# Reading a minibinder interface one step at a time

The target was the mesencephalic astrocyte-derived neurotrophic factor homolog from the hookworm Necator americanus, and the binder was a helical miniprotein of 75 residues.

Target sequence: MLASVPVLFLMVGYVLAQQKPCEVCVKVLTDAMAKVPDKDKSSPDSIAKVIREHCKDARNKDHKFCFYIGALPESATSIMVDVSKPLSWSMPAEKVCEKLKSKDAQICELKYDKPLDWKNIDLKKMRVKELKNILNEWGEVCKGCTEKSEFVKRIEELKPKYVKEEL

Starting binder sequence: PQSPAAIAREYEEEFERILREAGDDAAKFDAAFGELMRRFFNEHGSVQNEPEVRRMLLQLFEEYDRYMAEQARKQ

This is the structural model for those sequences.
């Protein structure tokens, strides 16, 4: 009865191995580096400037990451050199984030909230705060909204723009 | 194609050369190290987690940090 366990373990492990270490750090740095012109990718100062500009509009967990690395005006400390210098070496964001973990453990502890199951979600059962977080993550607003139903309607209107249907 | 051990030796040798040539010129050292790392990640990034290569990278990062800290102390 033990012959199938190794095969099942491999299949289960393969499916479950989709975790992204330091996921917020990796995403923010990847998105910011996509905005750096090729001619500037070896310049730590140019990279730092692009990261700070990217961070101006950061929301939720992205904003907290930006705060931790010193990319915001209100940041208490700055480790921007420890971010921009390795990136200028063409170090992948994943390895940069692993390196940053030793400087500030909070960086890799940042996780995005669990992805919403859009196929099974009932927006009407969610709290208004949670509905606002969905809109905020999309960078959208609900002008004049006071009732939950207005937030739900706004999200449904925007859903096709932000939620890809998997088939 | 180079083995992971051969890559690690090549980059360790290049680092030692950079260190000798820079002496106490921190700006020269920093620029040359940056060029060495850019070459590594562009040409050998796919093997960065092989044991010999990973060990080499960690050693070089530690030595870079030590050199830069020492130069800052001399300021």
């Amino acid at each position: 009865m033990l012959a199938s366990v190794p095969v099942l373990f491999l299949m289960v492990g393969y499916v479950l191995a989709q975790q992204k270490p330091c996921e917020v750090c990796v995403k923010v740095l990847t998105d910011a580096m996509a905005k750096v012109p090729d001619k500037d990718k070896s310049s730590p100062d140019s990279i730092a400037k692009v990261i700070r500009e990217h961070c101006k509009d950061a929301r939720n967990k992205d904003h907290k990451f930006c705060f931790y690395i010193g990319a915001l005006p209100e940041s208490a400390t700055s480790i921007m050199v420890d971010v921009s210098k390795p990136l200028s070496w063409s170090m992948p964001a994943e390895k940069v984030c692993e390196k940053l973990k030793s400087k500030d453990a909070q960086i890799c502890e940042l996780k995005y909230d669990k992805p919403l199951d859009w196929k099974n979600i009932d927006l009407k059962k969610m709290r208004v705060k949670e509905l606002k977080n969905i809109l905020n993550e999309w960078g959208e607003v609900c002008k004049g909204c006071t009732e939950k139903s207005e937030f739900v309607k706004r999200i449904e209107e925007l859903k096709p723009k932000y939620v890809k249907e998997e088939l | 194609p180079q083995s992971p051990a051969a890559i690690a030796r090549e980059y360790e040798e290049e680092f030692e050369r950079i260190l000798r040539e820079a002496g106490d010129d921190a700006a020269k050292f920093d620029a040359a190290f940056g060029e060495l790392m850019r070459r590594f990640f562009n040409e050998h990034g796919s093997v960065q987690n092989e044991p010999e290569v990973r060990r080499m990278l960690l050693q070089l990062f530690e030595e870079y940090d030590r050199y830069m800290a020492e130069q800052a102390r001399k300021q």

All structures were modelled, and every effect on binding described here came from a calculated interface score rather than an experiment.

The starting binder met the target with helices 2 and 3 and the loop between them. Its F33, M37, R38, F61 and Y64 gathered around the target's W89, while its F41 lay across target S90, M91, P92 and K95. Binder R38 also reached target S42 and hydrogen bonded to the backbone of S88. At the edges, binder D30 and R54 formed salt bridges with target K85 and E98, respectively, and binder Q48 rested against target K95.

Each step mutated the binder's parent sequence, meaning the best design up to that point, and was judged against it.

## Step 1: G34Y/F41L/F61L/Y64F

With G34Y/F41L/F61L/Y64F, computed binding went down sharply. The variant could not be placed reliably on the target, so its contacts were unknown. In the parent, binder G34 had grazed target W89, and F41, F61 and Y64 had covered the patch around W89 and M91. Tyrosine may have crowded position 34 while the leucines offered less surface than the rings they replaced, but no single cause could be identified. The parent was kept.

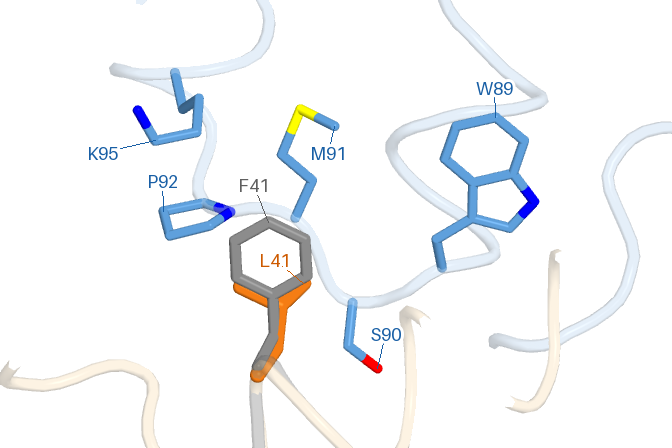
F41L, with the variant laid onto the parent's pose, shows the old side chain in gray, the new one in orange and target W89, S90, M91, P92 and K95 in blue. The close-ups each come from a single predicted structure, whose polar contacts are dashed; a bond that most other predictions lack is treated as absent in the text.

## Step 2: M37I/R38L/R54E/Y64Q

The M37I/R38L/R54E/Y64Q variant ranked far lower and was dropped. Binder I37 still touched target W89, but L38 only brushed W89 and S90, losing arginine's contact with S42 and its hydrogen bond to S88. Leucine has neither the reach nor the side-chain donors for that role.

On helix 3, E54 paired with target K95 instead of E98, and Q64 left W89 to hydrogen bond with K99. Binder N49 and D65 also gained polar links to target K95 and K103, respectively. These additions apparently could not offset the losses around the tryptophan.

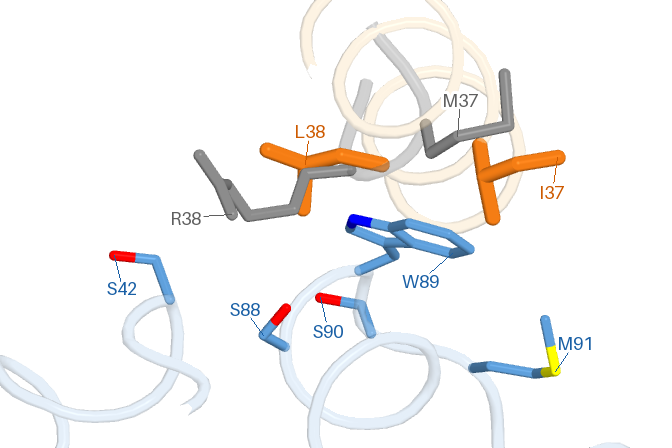
R38L and M37I are shown with target S42, S88, W89, S90 and M91.

## Step 3: R38Y/F41Y

R38Y/F41Y gave a much poorer predicted binder, leaving the parent in place. Binder Y38 lay against target W89 but lost the links to S42 and S88. Y41 kept target S90, M91 and P92 and lost K95, which gained a hydrogen bond from binder N49. An aromatic ring seemed a poor substitute for arginine's long, polar-tipped side chain, although the hydroxyl added at position 41 may have shared the cost.

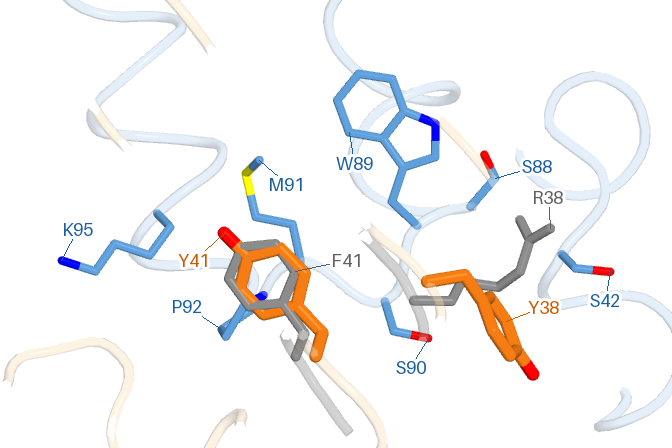
F41Y and R38Y appear beside target S42, S88, W89, S90, M91, P92 and K95.

## Step 4: D30N/F33M

The pair D30N/F33M was computed to be strongly unfavorable and was not retained. Asparagine resembles aspartate but has no charge, so binder position 30 lost its salt bridge and only skimmed target K85 and W89. M33 still met W89, with a flexible chain in place of a ring, and binder F41 lost touch with target K95. Either the missing charge or the missing aromatic surface could have been responsible.

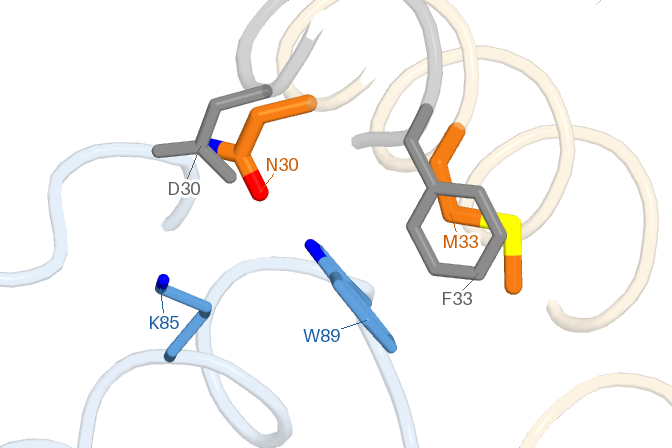
D30N and F33M are drawn with target K85 and W89.

## Step 5: M37S/N49F/R54N/F61D

M37S/N49F/R54N/F61D came out far behind in the prediction, and the parent stood. Binder S37 still reached target W89, though serine offers little nonpolar surface. D61 formed a salt bridge with target K99 but gave up W89 and M91. N54 traded the salt bridge with target E98 for a hydrogen bond to K95, while F49 stayed as peripheral as the asparagine before it. Binder F41 and Q48 both lost K95. Stripping hydrophobic cover from the central patch was a plausible cause.

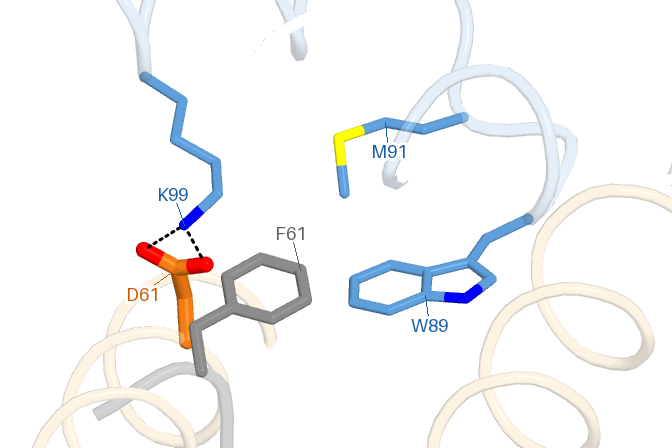
F61D is shown with target W89, M91 and K99.

## Step 6: M37F/R38W

Computed binding fell steeply with M37F/R38W, which was discarded. No dependable model of the complex emerged. Both original binder residues had fitted flexible side chains against target W89. Two bulky rings may have been hard to accommodate there, and tryptophan was unlikely to reproduce arginine's bond to the target's S88 backbone.

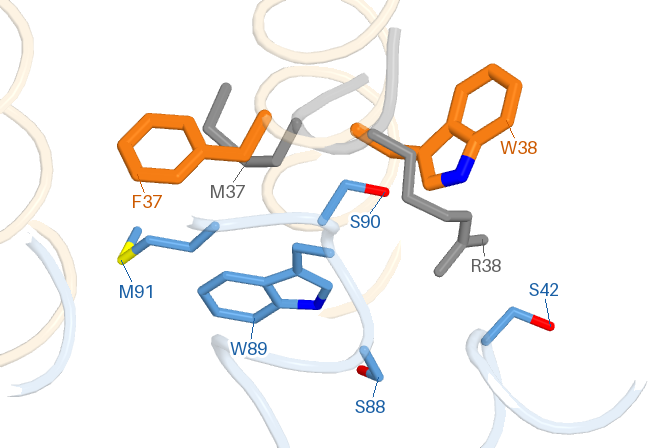
R38W and M37F are displayed with target S42, S88, W89, S90 and M91.

## Step 7: F61M/Y64D

F61M/Y64D was a better predicted binder and became the parent sequence. Binder M61 preserved phenylalanine's contacts with target W89, M91 and K99. D64 left W89 and formed a salt bridge with target K85, already the partner of binder D30. Elsewhere, binder F41 gained contact with W89, and N49 hydrogen bonded to target K95.

Unlike the aspartate tried at position 61, methionine kept the nonpolar patch covered, and unlike glutamine at 64, aspartate brought a charge to a nearby lysine. That combination plausibly explained the gain, though neither mutation was tested alone.

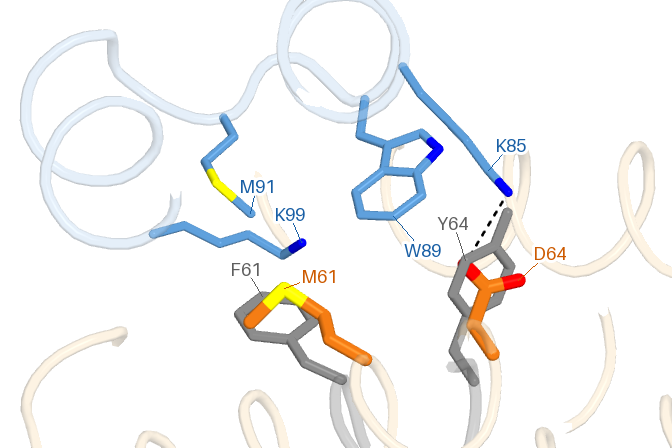
F61M and Y64D are shown with target K85, W89, M91 and K99.

## Step 8: G34M/R38V/Q48M/N49S

G34M/R38V/Q48M/N49S ranked far below the new parent and was set aside. Its binding position was too uncertain for contacts to be read. In the parent, binder R38 had spanned target S42, S88 and W89, a reach that short, branched valine could hardly match. Methionine also added bulk at position 34, and both loop residues that had met target K95 were replaced, so the causes could not be separated.

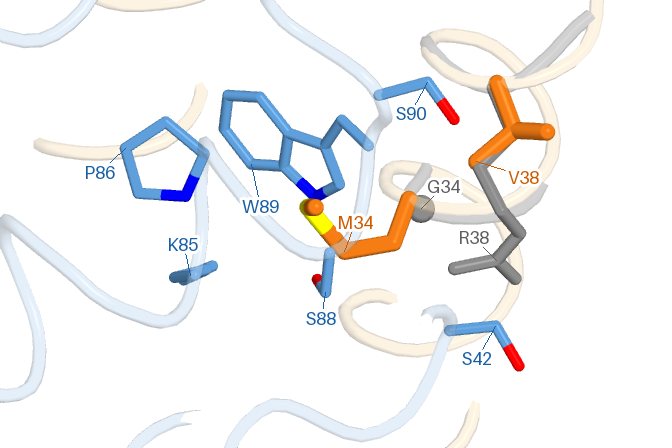
R38V and G34M, with the variant superimposed on the parent's pose, are shown near target S42, K85, P86, S88, W89 and S90.

## Step 9: Q48E/N49D

Q48E/N49D left computed binding essentially unchanged, so the parent was retained. Binder Q48 had rested on target K95 and N49 had hydrogen bonded to it. Both acidic replacements formed salt bridges with that lysine, while binder F41 lost contact with it. Exposed salt bridges often add little, because charged groups must give up favorable contacts with water, and that may have applied here.

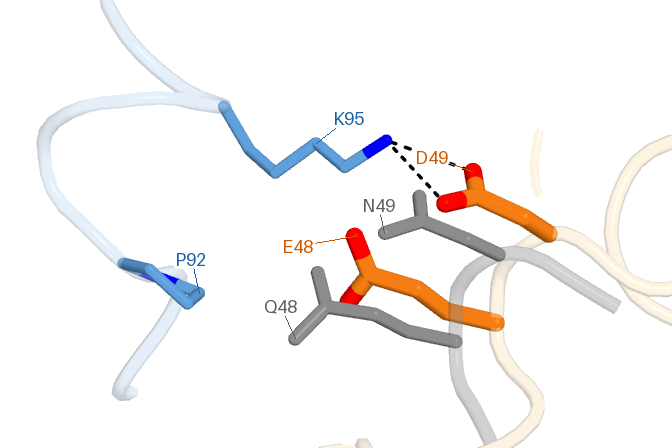
Q48E and N49D appear with target P92 and K95.

## Step 10: F33R/M37K/R38N/Q48E

The set F33R/M37K/R38N/Q48E was computed to be highly unfavorable and was rejected. The model settled on no trustworthy arrangement. Binder F33 and M37 had given target W89 nonpolar neighbors, and their replacements put positive charge on a face that approached target K85. Shortening R38 to asparagine may have compounded the problem. Q48E was a less likely cause, having been tolerated in step 9.

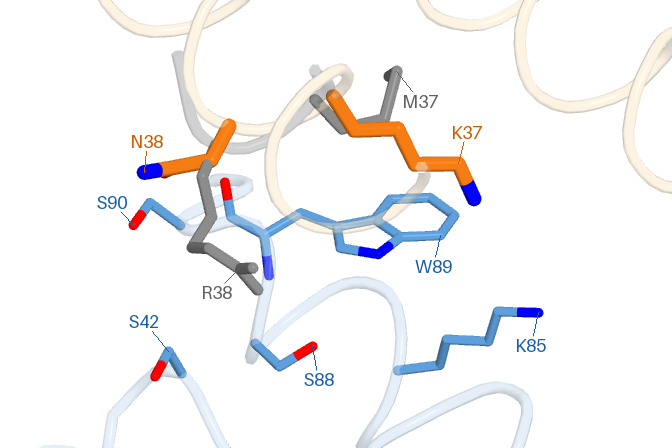
R38N and M37K, with the variant placed in the parent's pose, are drawn with target S42, K85, S88, W89 and S90.

## Step 11: D30H/M37E/R38K/F41Y

D30H/M37E/R38K/F41Y finished far behind the parent in the prediction and went no further. This complex could not be modelled with confidence, so any explanation was tentative. The mutations removed the acid paired with target K85, introduced a charge where methionine had met W89, and added a hydroxyl to the ring over S90, M91 and P92. Lysine kept the positive charge at binder position 38 but lacked arginine's flat hydrogen-bonding group.

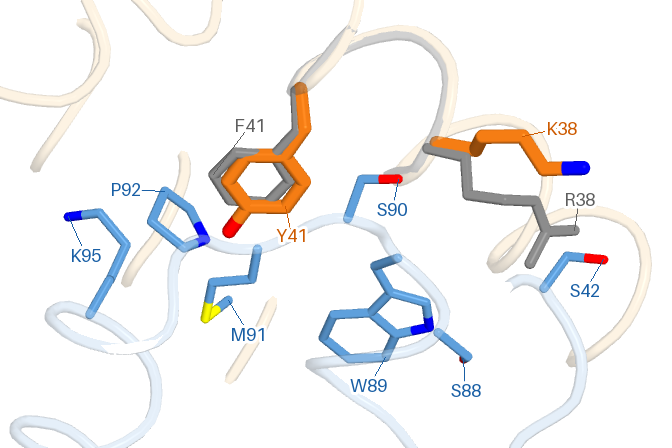
F41Y and R38K, with the variant overlaid on the parent's pose, are shown with target S42, S88, W89, S90, M91, P92 and K95.

## Step 12: G34L/N49D

With G34L/N49D, computed binding went down, and the parent was kept. Binder L34 pressed against target S88 and W89, where glycine had only grazed W89. D49 turned the hydrogen bond with target K95 into a salt bridge, binder R38 gained a hydrogen bond to target S90, and F41 lost K95.

These contacts did not readily explain the decline. Since N49D had been tolerated alongside Q48E, suspicion fell on leucine, which may have crowded a spot where the helix lay close to the target.

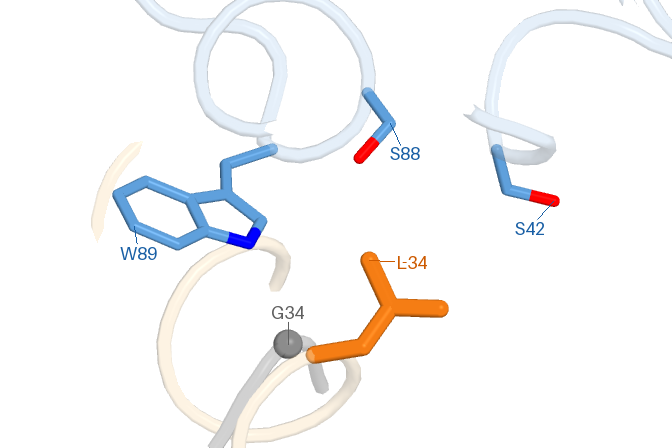
G34L is shown with target S42, S88 and W89.

## Step 13: Q48M/D65E

Q48M/D65E ranked higher and was adopted as the parent. Binder M48 lay against target P92, whereas glutamine had rested on K95; a proline ring is a natural partner for a nonpolar chain. Binder D65 had scarcely reached target K99, but the longer E65 formed a salt bridge with K103. The new contacts apparently outweighed E65's closeness to the like-charged target D82 and another loss of K95 by binder F41. Q48M had also appeared in step 8, a reminder that a mutation cannot be judged from one combination.

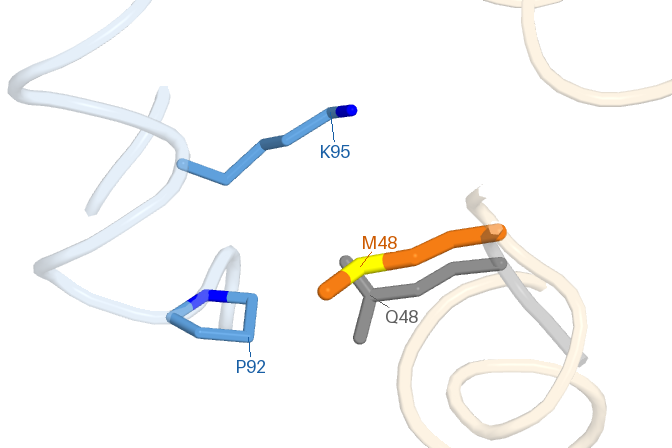
Q48M is drawn beside target P92 and K95.

## Step 14: L19K/K28Q/R54D/L58T

L19K/K28Q/R54D/L58T came out ahead in the prediction, and all four mutations were carried forward. Binder positions 19 and 28 made no persistent target contact before or after. R54 had paired with target E98 while sitting near the like-charged K95. D54 reversed this, bridging to K95 and K99 while lying near E98. T58 added a hydrogen bond to K99 where leucine had made no lasting contact, and the backbone of binder M48 bonded to K95.

An acid plausibly suited this lysine-rich edge. Glutamate at 54 had belonged to a much lower-ranked variant in step 2, but that variant had also lost R38.

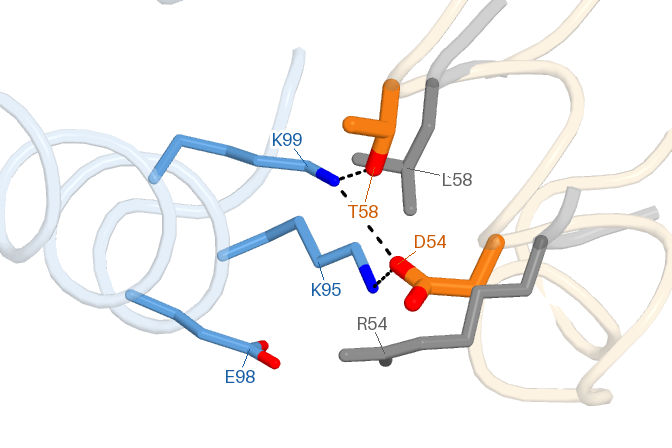
R54D and L58T are shown with target K95, E98 and K99.

## Step 15: F41W/E65P

F41W/E65P made a far poorer predicted binder and was not kept. Binder W41 retained target W89, S90, M91 and P92 and added K95, while binder M61 gained target P86. However, P65 lost the salt bridge to target K103, and M48 lost its backbone bond to K95. Proline lacks the backbone amide hydrogen that helices use and may have distorted helix 3, or the larger ring may have displaced the nearby loop.

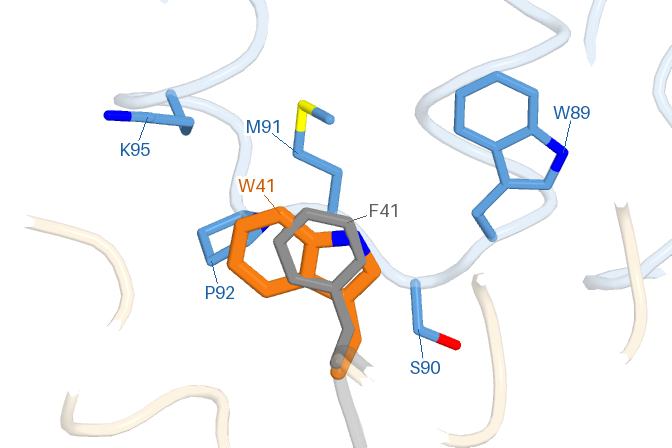
F41W appears with target W89, S90, M91, P92 and K95.

## What the target wanted from a binder

The best design was the parent established in step 14, carrying L19K/K28Q/Q48M/R54D/L58T/F61M/Y64D/D65E. It ranked far above the start in predicted binding, and its interface was modelled with confidence.

Final binder sequence: PQSPAAIAREYEEEFERIKREAGDDAAQFDAAFGELMRRFFNEHGSVMNEPEVDRMLTQLMEEDERYMAEQARKQ

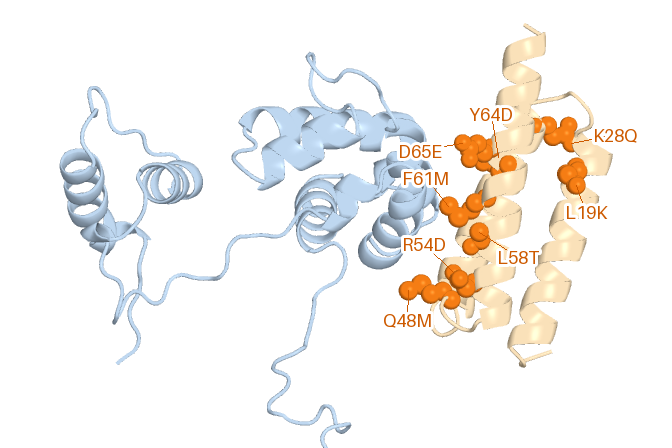
The final complex shows the target in pale blue, the binder in pale orange and the side chains that differ from the start as orange spheres.

The predictions favored a nonpolar center, with binder F33, M37, F41 and M61 around target W89 and M48 against P92. They also favored arginine at 38, reaching target S42 and the S88 backbone, and glycine at 34. Every variant that altered position 33, 34, 37, 38 or 41 ranked lower, although each carried other mutations too.

Around that center, the predictions favored acidic and polar groups facing the target's lysines: binder D30 and D64 at K85, D54 at K95 and K99, N49 at K95, T58 at K99, and E65 at K103. Further acids at 48 and 49 brought no computed gain. The changes to avoid, on this evidence, were added bulk at 34 or 41, small or charged replacements for the hydrophobic residues around W89, loss of R38 or the acid at 30, and proline in helix 3.